Antibody Fv design against Spironucleus salmonicida frataxin

Target, frataxin: MTYSLQVTSVLNNIQSLVEKALNVDTQLSYGVLQFPANNGQYVLNKQNPTQQLWLSSPVSGPSHFDLVDGKFKRNGVEISDLLKRELGIE

Starting Fv, with VH and VL each numbered sequentially: VH: QVQLVQSGAEVKKPGSSVKVSCKASGGNFKEYIISWVRQAPGQGLEWMGGIDLLLREANYAQKFQGRVTITADESTSTAYMELSSLRSEDTAVYYCARQPAIIRKGLTFVWGQGTTVTVSS VL: QSVLTQPPSVSEAPRQRVTISCSGSSSKFESFIVNWYQQLPGKAPKLLIYYNNKRASGVSDRFSGSKSGTSASLAISGLQSEDEADYYCAATGRNSKIPVFGGGTQLTVL

Computed backbone of the complex, before any changes:
């Protein structure tokens, strides 16, 4: 799969996870996913030049995740695992 | 029930090192931080450092930076604290404590039973 | 690092109410989360109050916590002899990475 397909799939999956688990409105447009949580605004933004997924979190601040085997990871930590922990999603 | 079981008491000579273990049972290992807190005889609680079990990131109190190393082994659900260059003033009870990385309902705060470390010549 | 100030000791009669204060020297204290721990003689600390004012499981409703501005308080009503212990506040940011402990308060029930 190309980066563009993989990052789009991951963003869609995160959007679904958040909307199903949290009763919040999300916005996903042009590779930017936004939603309110933890007294702030989460922003996930695709980064085509680096083939990364960037996170701005009101809890953990900015971080960059690399594409590894179809998943976006930072220091071995998948972005969805970090988000589940920050948002209290099982 | 969630429990933290620490390794047994140690008697050490000045200049040596000690490594204390803290085995966690129950709960999702990656939801928590393991902190190490010591208490010298007749004194208060003193935070030494801790490790985020998801991010595998350790943080240390400035006082112990360079002398303390905190690690964890996910496969055994065990955290370790090693304190080097021991001195008599390091004589204390060393506690591990498991706390939620993000505080929310359903997650628990648990302290280990303590490990007495005595540093004497 | 910030220091949390607690009175070294407090005392009060049985069945009365006592409060133990915990104050921070930094303006950042307002954004911190405060926990309270009880340490009975010879025992490991035990969580009483987390997230400023929430009681831990199994903790009597005689214990309550509050936080306002740069100060937090633990209140104990209906004092009993088994409440004699050391009490510690600890403050941390929301992600719980680096806590700051108070010096502890010795409670005597006279």
């Amino acid at each position: 799969m190309t980066y563009s397909l993989q990052v789009t799939s991951v963003l869609n999956n995160i959007q679904s996870l958040v909307e199903k688990a949290l009763n919040v409105d999300t916005q996903l447009s042009y590779g930017v996913l936004q939603f309110p949580a933890n007294n702030g605004q989460y922003v996930l933004n695709k980064q085509n030049p680096t083939q990364q997924l960037w996170l701005s979190s009101p809890v953990s601040g900015p971080s960059h995740f690399d594409l590894v085997d179809g998943k976006f990871k930072r220091n071995g930590v998948e972005i969805s695992d970090l988000l589940k922990r920050e948002l209290g999603i099982e | 029930q969630v429990q933290l079981v620490q390794s047994g008491a140690e008697v050490k000579k000045p200049g040596s090192s000690v490594k204390v273990s803290c085995k966690a049972s129950g709960g999702n290992f990656k939801e928590y931080i393991i902190s190490w807190v010591r208490q010298a005889p007749g004194q208060g609680l003193e935070w030494m450092g801790g490790i985020d079990l998801l991010l595998r990131e350790a943080n240390y109190a400035q006082k112990f930076q360079g002398r303390v190393t905190i690690t964890a082994d996910e496969s055994t659900s065990t955290a370790y604290m090693e304190l080097s260059s021991l001195r008599s003033e390091d004589t204390a009870v060393y506690y591990c404590a498991r706390q939620p990385a993000i505080i929310r309902k359903g997650l628990t705060f648990v302290w280990g039973q303590g490990t007495t470390v005595t540093v004497s010549s | 690092q910030s220091v949390l100030t607690q009175p070294p000791s407090v005392s009060e009669a049985p069945r009365q109410r006592v409060t133990i204060s915990c104050s921070g020297s930094s303006s950042k204290f307002e954004s911190f989360i405060v926990n309270w721990y009880q340490q009975l003689p010879g025992k490991a600390p035990k969580l009483l109050i987390y997230y400023n004012n929430k009681r831990a499981s199994g903790v009597s409703d005689r214990f309550s916590g509050s936080k306002s501005g740069t100060s937090a308080s633990l209140a104990i009503s209906g004092l009993q002899s088994e409440d004699e212990a050391d009490y510690y506040c600890a403050a941390t940011g929301r992600n719980s990475k680096i806590p700051v402990f108070g010096g502890g308060t010795q409670l005597t029930v006279l």

All structures and binding effects here are computed predictions, not measurements.

The first round combines VH K30->F, VH E31->D and VL R94->N. K30 hydrogen-bonds through its backbone to target R85, E31 grazes that arginine, and R94 hydrogen-bonds to target N38. The predicted call is sharply reduced binding, with no reliable pose. Losing the N38 bond may contribute, but the mutations cannot be separated.

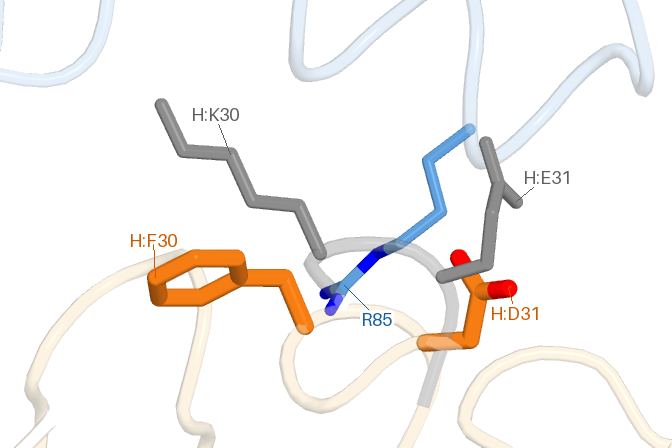
VH K30->F and E31->D beside target R85, with old side chains gray, new ones orange and target residues blue. These views use one predicted model apiece and draw its polar contacts as dashes; only those that persist from model to model count as bonds in the text.

VH I102->V shortens a CDR-H3 residue resting against R85 and E86 in the target's helix. Its predicted effect on binding is essentially nil. Valine keeps only the E86 contact, suggesting that the extra methyl group contributes little. The starting design remains the current lead.

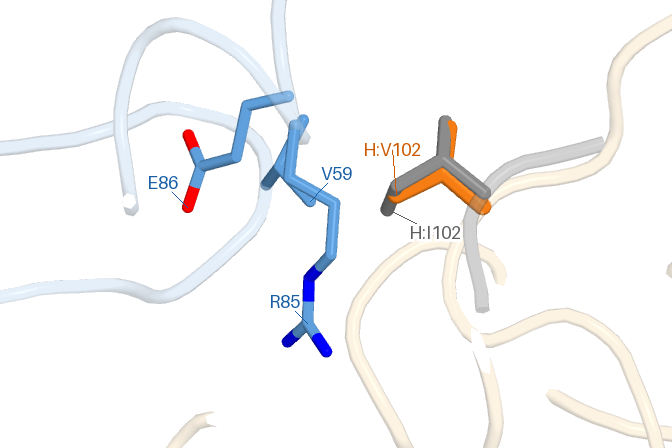
VH I102->V with target V59, R85 and E86.

VL K97->R changes a CDR-L3 lysine that has no consistent contact with the target. With it, the binder is expected to grip far worse, and the model cannot place it with confidence. The charge is conserved, and the contacts do not explain the loss.

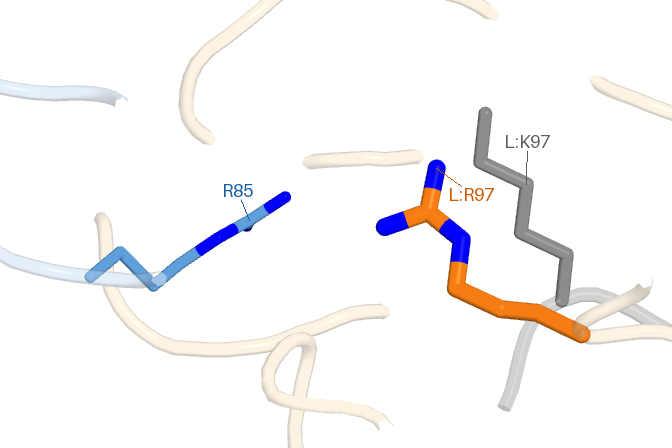
VL K97->R near target R85, overlaid on the earlier pose.

VH I102->P puts proline where isoleucine lies against target R85 and E86. The predicted outcome is a large loss of affinity, with no dependable pose. Since valine is tolerated, the likely trouble is proline's restricted backbone and missing amide hydrogen, which could reshape CDR-H3.

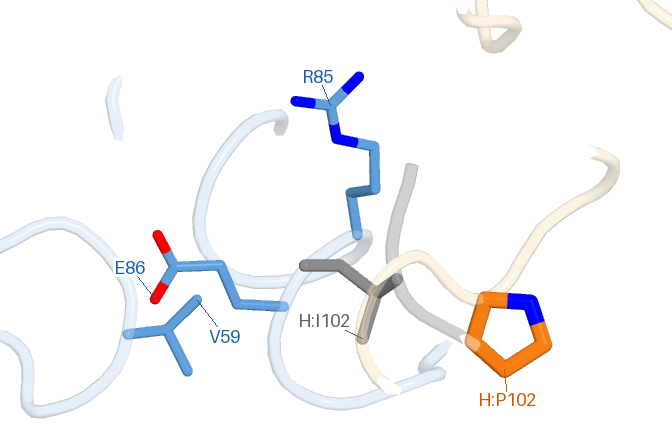
VH I102->P with target V59, R85 and E86, overlaid on the earlier pose.

VH D52->F and L55->V alter CDR-H2, where D52 forms a salt bridge with target R85 and L55 leans on target V77. The pair is classed as strongly affinity-reducing in the model, and its placement is uncertain. Phenylalanine cannot supply the salt bridge, though the shorter valine may also cost something.

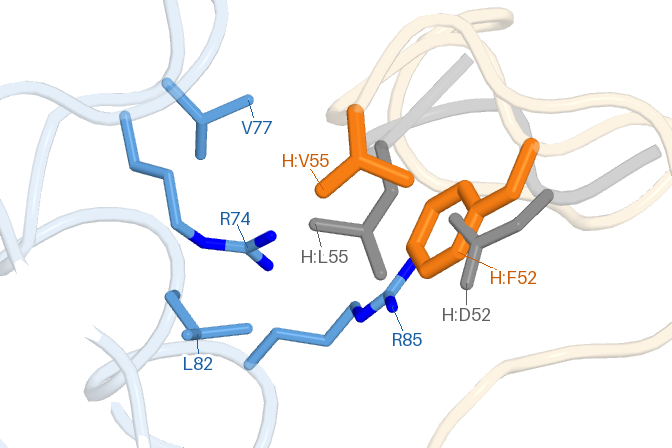
VH D52->F and L55->V with target R74, V77, L82 and R85, overlaid on the earlier pose.

VH D52->H changes only the aspartate paired with target R85. The complex is predicted to bind far less tightly than the current lead, and no convincing pose emerges. Histidine is polar but bulkier and usually uncharged, so this position probably needs a compact negative charge.

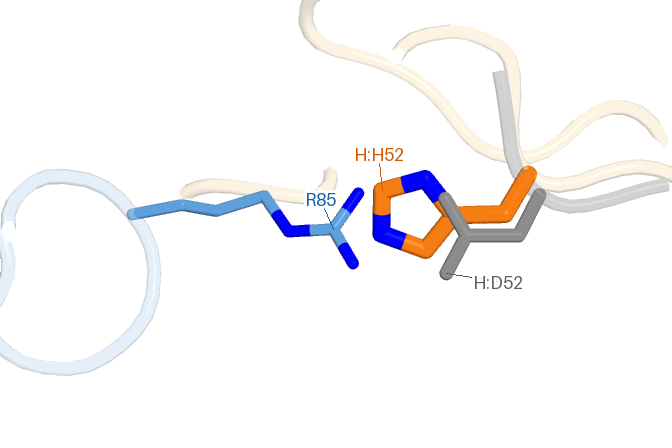
VH D52->H near target R85, overlaid on the earlier pose.

The next round brings VH Y32->M, VH R56->N and VL N95->L. Y32 brushes target R85, R56 hydrogen-bonds to the backbone of target N75, and N95 skims target V59. The prediction is much weaker binding, without a settled pose. Asparagine may be too short to replace R56, but no mutation is isolated.

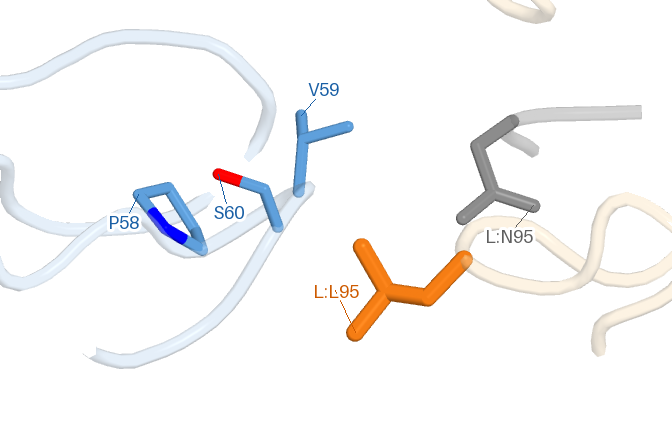
VL N95->L with target P58, V59 and S60, overlaid on the earlier pose.

VH E57->Q replaces the CDR-H2 glutamate that forms a salt bridge with R74 in a target loop. Relative to the current lead, it greatly reduces modelled binding and leaves the pose unresolved. Glutamine has nearly the same shape, which points to the negative charge as what matters.

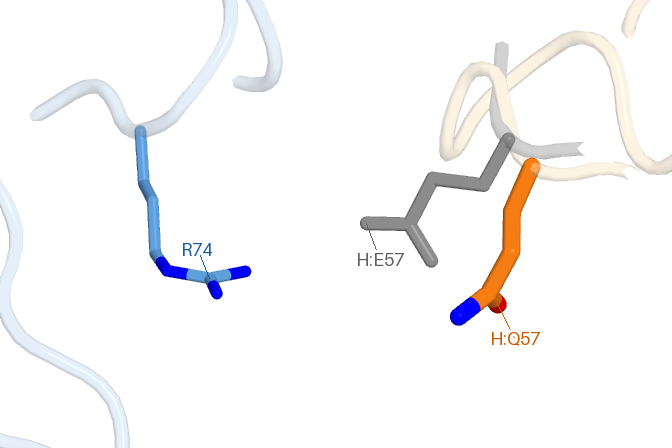
VH E57->Q beside target R74.

VH L54->D, VH A101->W and VL R94->S come together. L54 nestles among target V77, D81, L82 and R85, A101 sits against R85, and R94 bonds to target N38. This binder is expected to grip much worse and has no trustworthy pose. Aspartate would bring negative charge to a partly hydrophobic patch beside D81, and tryptophan may crowd the helix, but either explanation is tentative.

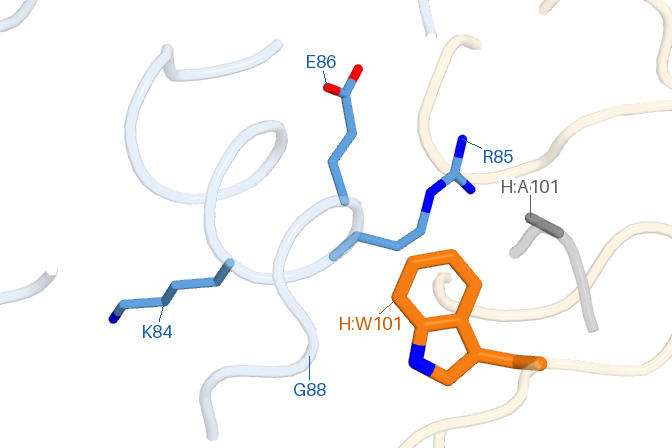
VH A101->W with target K84, R85, E86 and G88, overlaid on the earlier pose.

VH D52->G and R104->W both involve target R85. D52 pairs with its charge, while R104 in CDR-H3 hydrogen-bonds to its backbone and lies against target G88. The computed outcome is a steep loss of affinity, with no firm placement. Losing the salt bridge could suffice, as with histidine, so tryptophan's own effect is unknown.

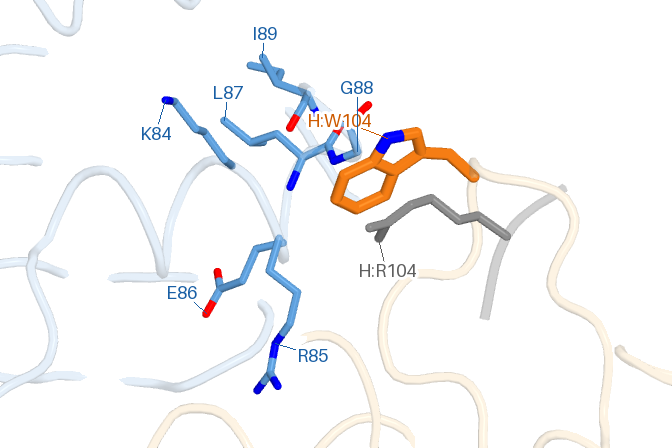
VH R104->W along target K84 to I89, overlaid on the earlier pose.

VH A101->V and I102->V change neighboring CDR-H3 residues, the first touching target R85 and the second both R85 and E86. The model classes the pair as affinity-enhancing, and it becomes the current lead. V101 stays against R85, while V102 meets target V59 and E86. Elsewhere, VH L55 gains target L82 and VL N95 gains target G61, although VH R56 loses its bond to target N75. Because I102->V alone is neutral, the gain probably comes from V101 filling more space along R85, perhaps helped by its smaller neighbor.

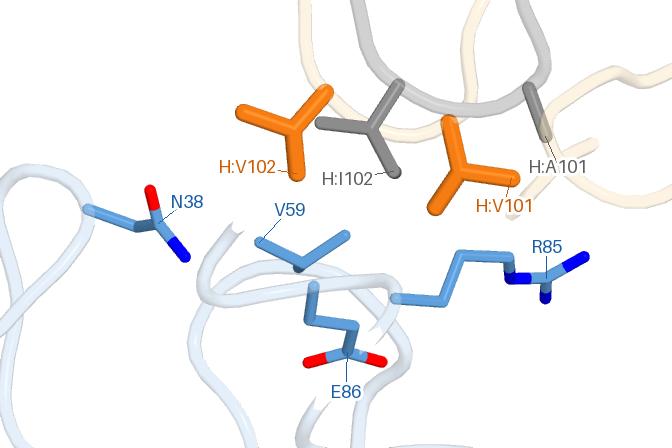
VH A101->V and I102->V with target N38, V59, R85 and E86.

VH L55->I, VH V101->D and VL N95->T are tried on this lead, where L55 contacts target R74, V77 and L82, V101 contacts R85, and N95 contacts G61. The complex is predicted to bind much less tightly, with no credible pose. Aspartate may suit a packing position poorly even beside an arginine, and isoleucine's branching may spoil the fit, but the blame cannot be assigned.

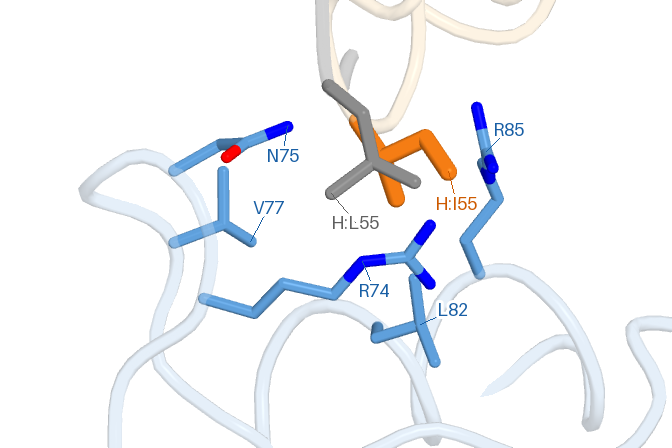
VH L55->I with target R74, N75, V77, L82 and R85, overlaid on the earlier pose.

VH E31->A, L54->D and R104->Y follow. E31 now rests against target R85, L54 covers target V77, L82 and R85, and R104 holds the R85 backbone and touches G88. The predicted call is a severe drop in binding, and the pose is undetermined. Aspartate at 54 and an aromatic at 104 each recur in a failing combination, which casts suspicion on both without proving either.

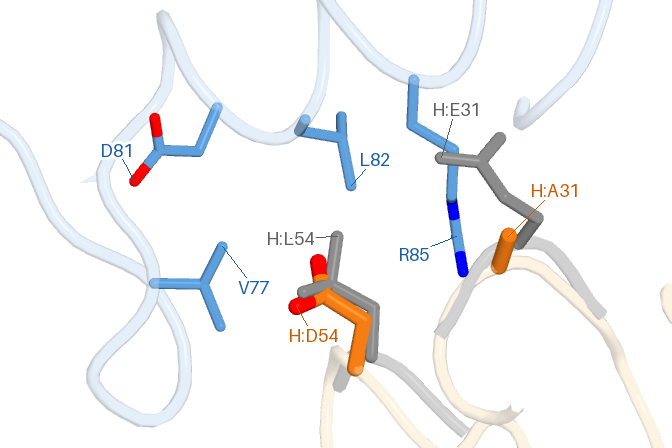
VH E31->A and L54->D with target V77, D81, L82 and R85, overlaid on the earlier pose.

VH L54->M changes only the leucine over target V77, L82 and R85. It improves predicted binding and is carried into the current lead. Methionine keeps those contacts and also reaches target D81, as leucine did in the starting design. Its longer, flexible, nonpolar chain plausibly follows the helix surface better.

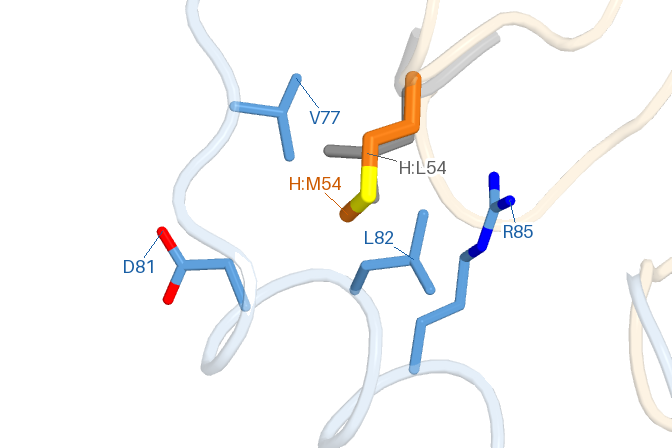
VH L54->M with target V77, D81, L82 and R85.

VH M54->V and L55->F act on the same patch. M54 spans target V77, D81, L82 and R85, while L55 touches target R74, V77 and L82 and bonds through its backbone to N75. The binder is expected to grip far worse, and the model finds no clear pose. Valine may fall short of the helix, phenylalanine may be too bulky, or both.

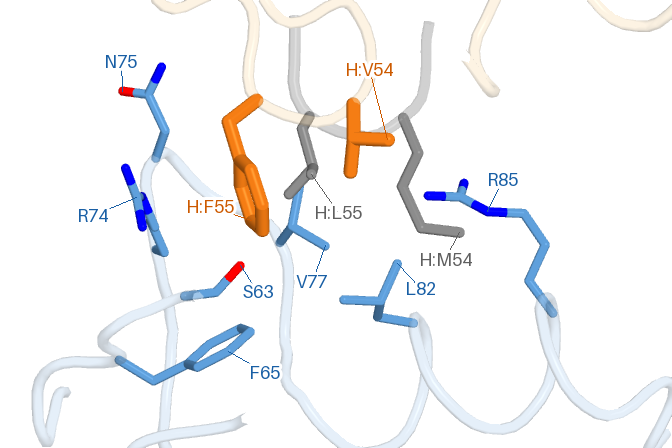
VH M54->V and L55->F with target R74, V77, L82 and R85, overlaid on the earlier pose.

VL R94->P, N95->G and K97->R rework CDR-L3. R94 by now only grazes target N39 and P58, N95 lies against target P58 and G61, and K97 sits near the like-charged target R85. The predicted outcome is a gain of affinity, and all three join the current lead. P94 just brushes P58, G95 makes a backbone-to-backbone hydrogen bond with P58, and R97 remains close to R85. Proline and glycine may shape a turn that permits the new bond, though no mutation earns individual credit. K97->R alone fares badly in the starting design, so its effect appears to depend on context.

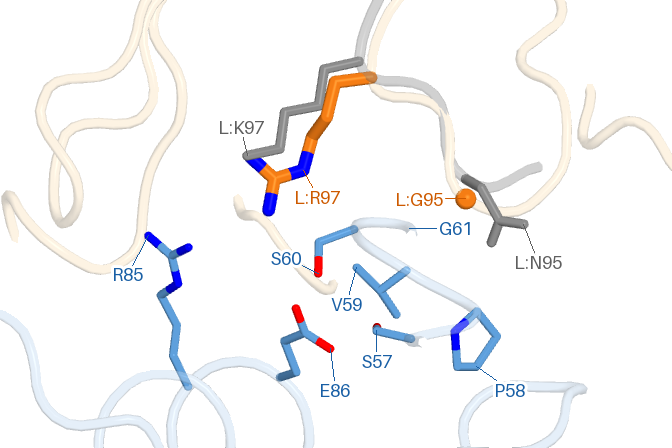
VL N95->G and K97->R with target S57 to G61, R85 and E86.

VL P94->F and G95->I replace the proline brushing target P58 and the glycine bonded to its backbone. The model classes this variant as strongly affinity-reducing, so the current lead stands. F94 rests on P58 and I95 on target G61, VH E31 gains contact with target R85, and VL R97 is no longer close to that charge. The backbone bond to P58 is gone, however, suggesting that loop shape matters more here than added hydrophobic contact.

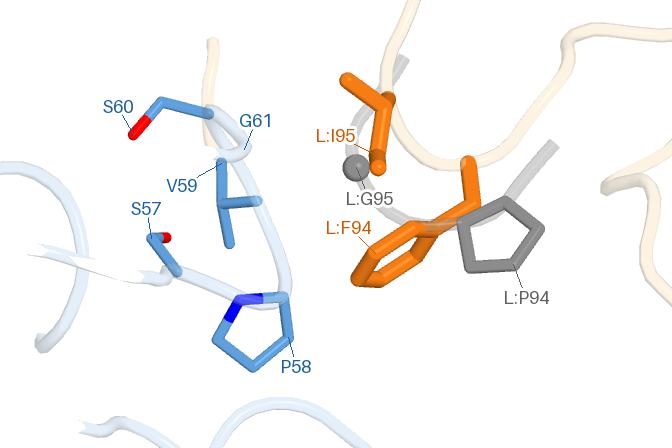
VL P94->F and G95->I along target S57 to G61.

The best design overall carries VH L54->M, A101->V and I102->V with VL R94->P, N95->G and K97->R. It is predicted to bind far better than the start, with a confidently modelled interface.

Its sequence is: VH: QVQLVQSGAEVKKPGSSVKVSCKASGGNFKEYIISWVRQAPGQGLEWMGGIDLMLREANYAQKFQGRVTITADESTSTAYMELSSLRSEDTAVYYCARQPVVIRKGLTFVWGQGTTVTVSS VL: QSVLTQPPSVSEAPRQRVTISCSGSSSKFESFIVNWYQQLPGKAPKLLIYYNNKRASGVSDRFSGSKSGTSASLAISGLQSEDEADYYCAATGPGSRIPVFGGGTQLTVL

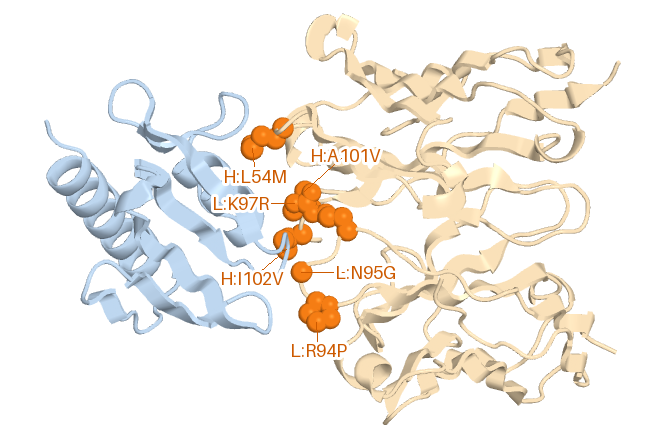
The whole final complex, with the target pale blue, the binder pale orange and side chains that differ from the start as orange spheres.

The predictions favor a binder built around target R85 and R74, with acidic partners at VH D52 and E57 respectively. Around these salt bridges they favor moderate nonpolar side chains: methionine at VH 54 against target V77, D81 and R85, leucine at VH 55 against R74, V77 and L82, and valines at VH 101 and 102 against R85, E86 and V59. Hydrogen bonds complete the modelled interface, from the VH K30 backbone and VH R104 to target R85, from VH L55, R56 and E57 to target N75, and from the VL G95 backbone to target P58.

The predictions argue most directly against neutralizing either acid or putting proline at VH 102. Aspartate at VH 54 or 101, aromatics at VH 55, 101 or 104, and bulky hydrophobic residues at VL 94 and 95 also look unfavorable, though only from combined mutations. VL R97 is not an established asset, since it still sits near the positive charge of target R85.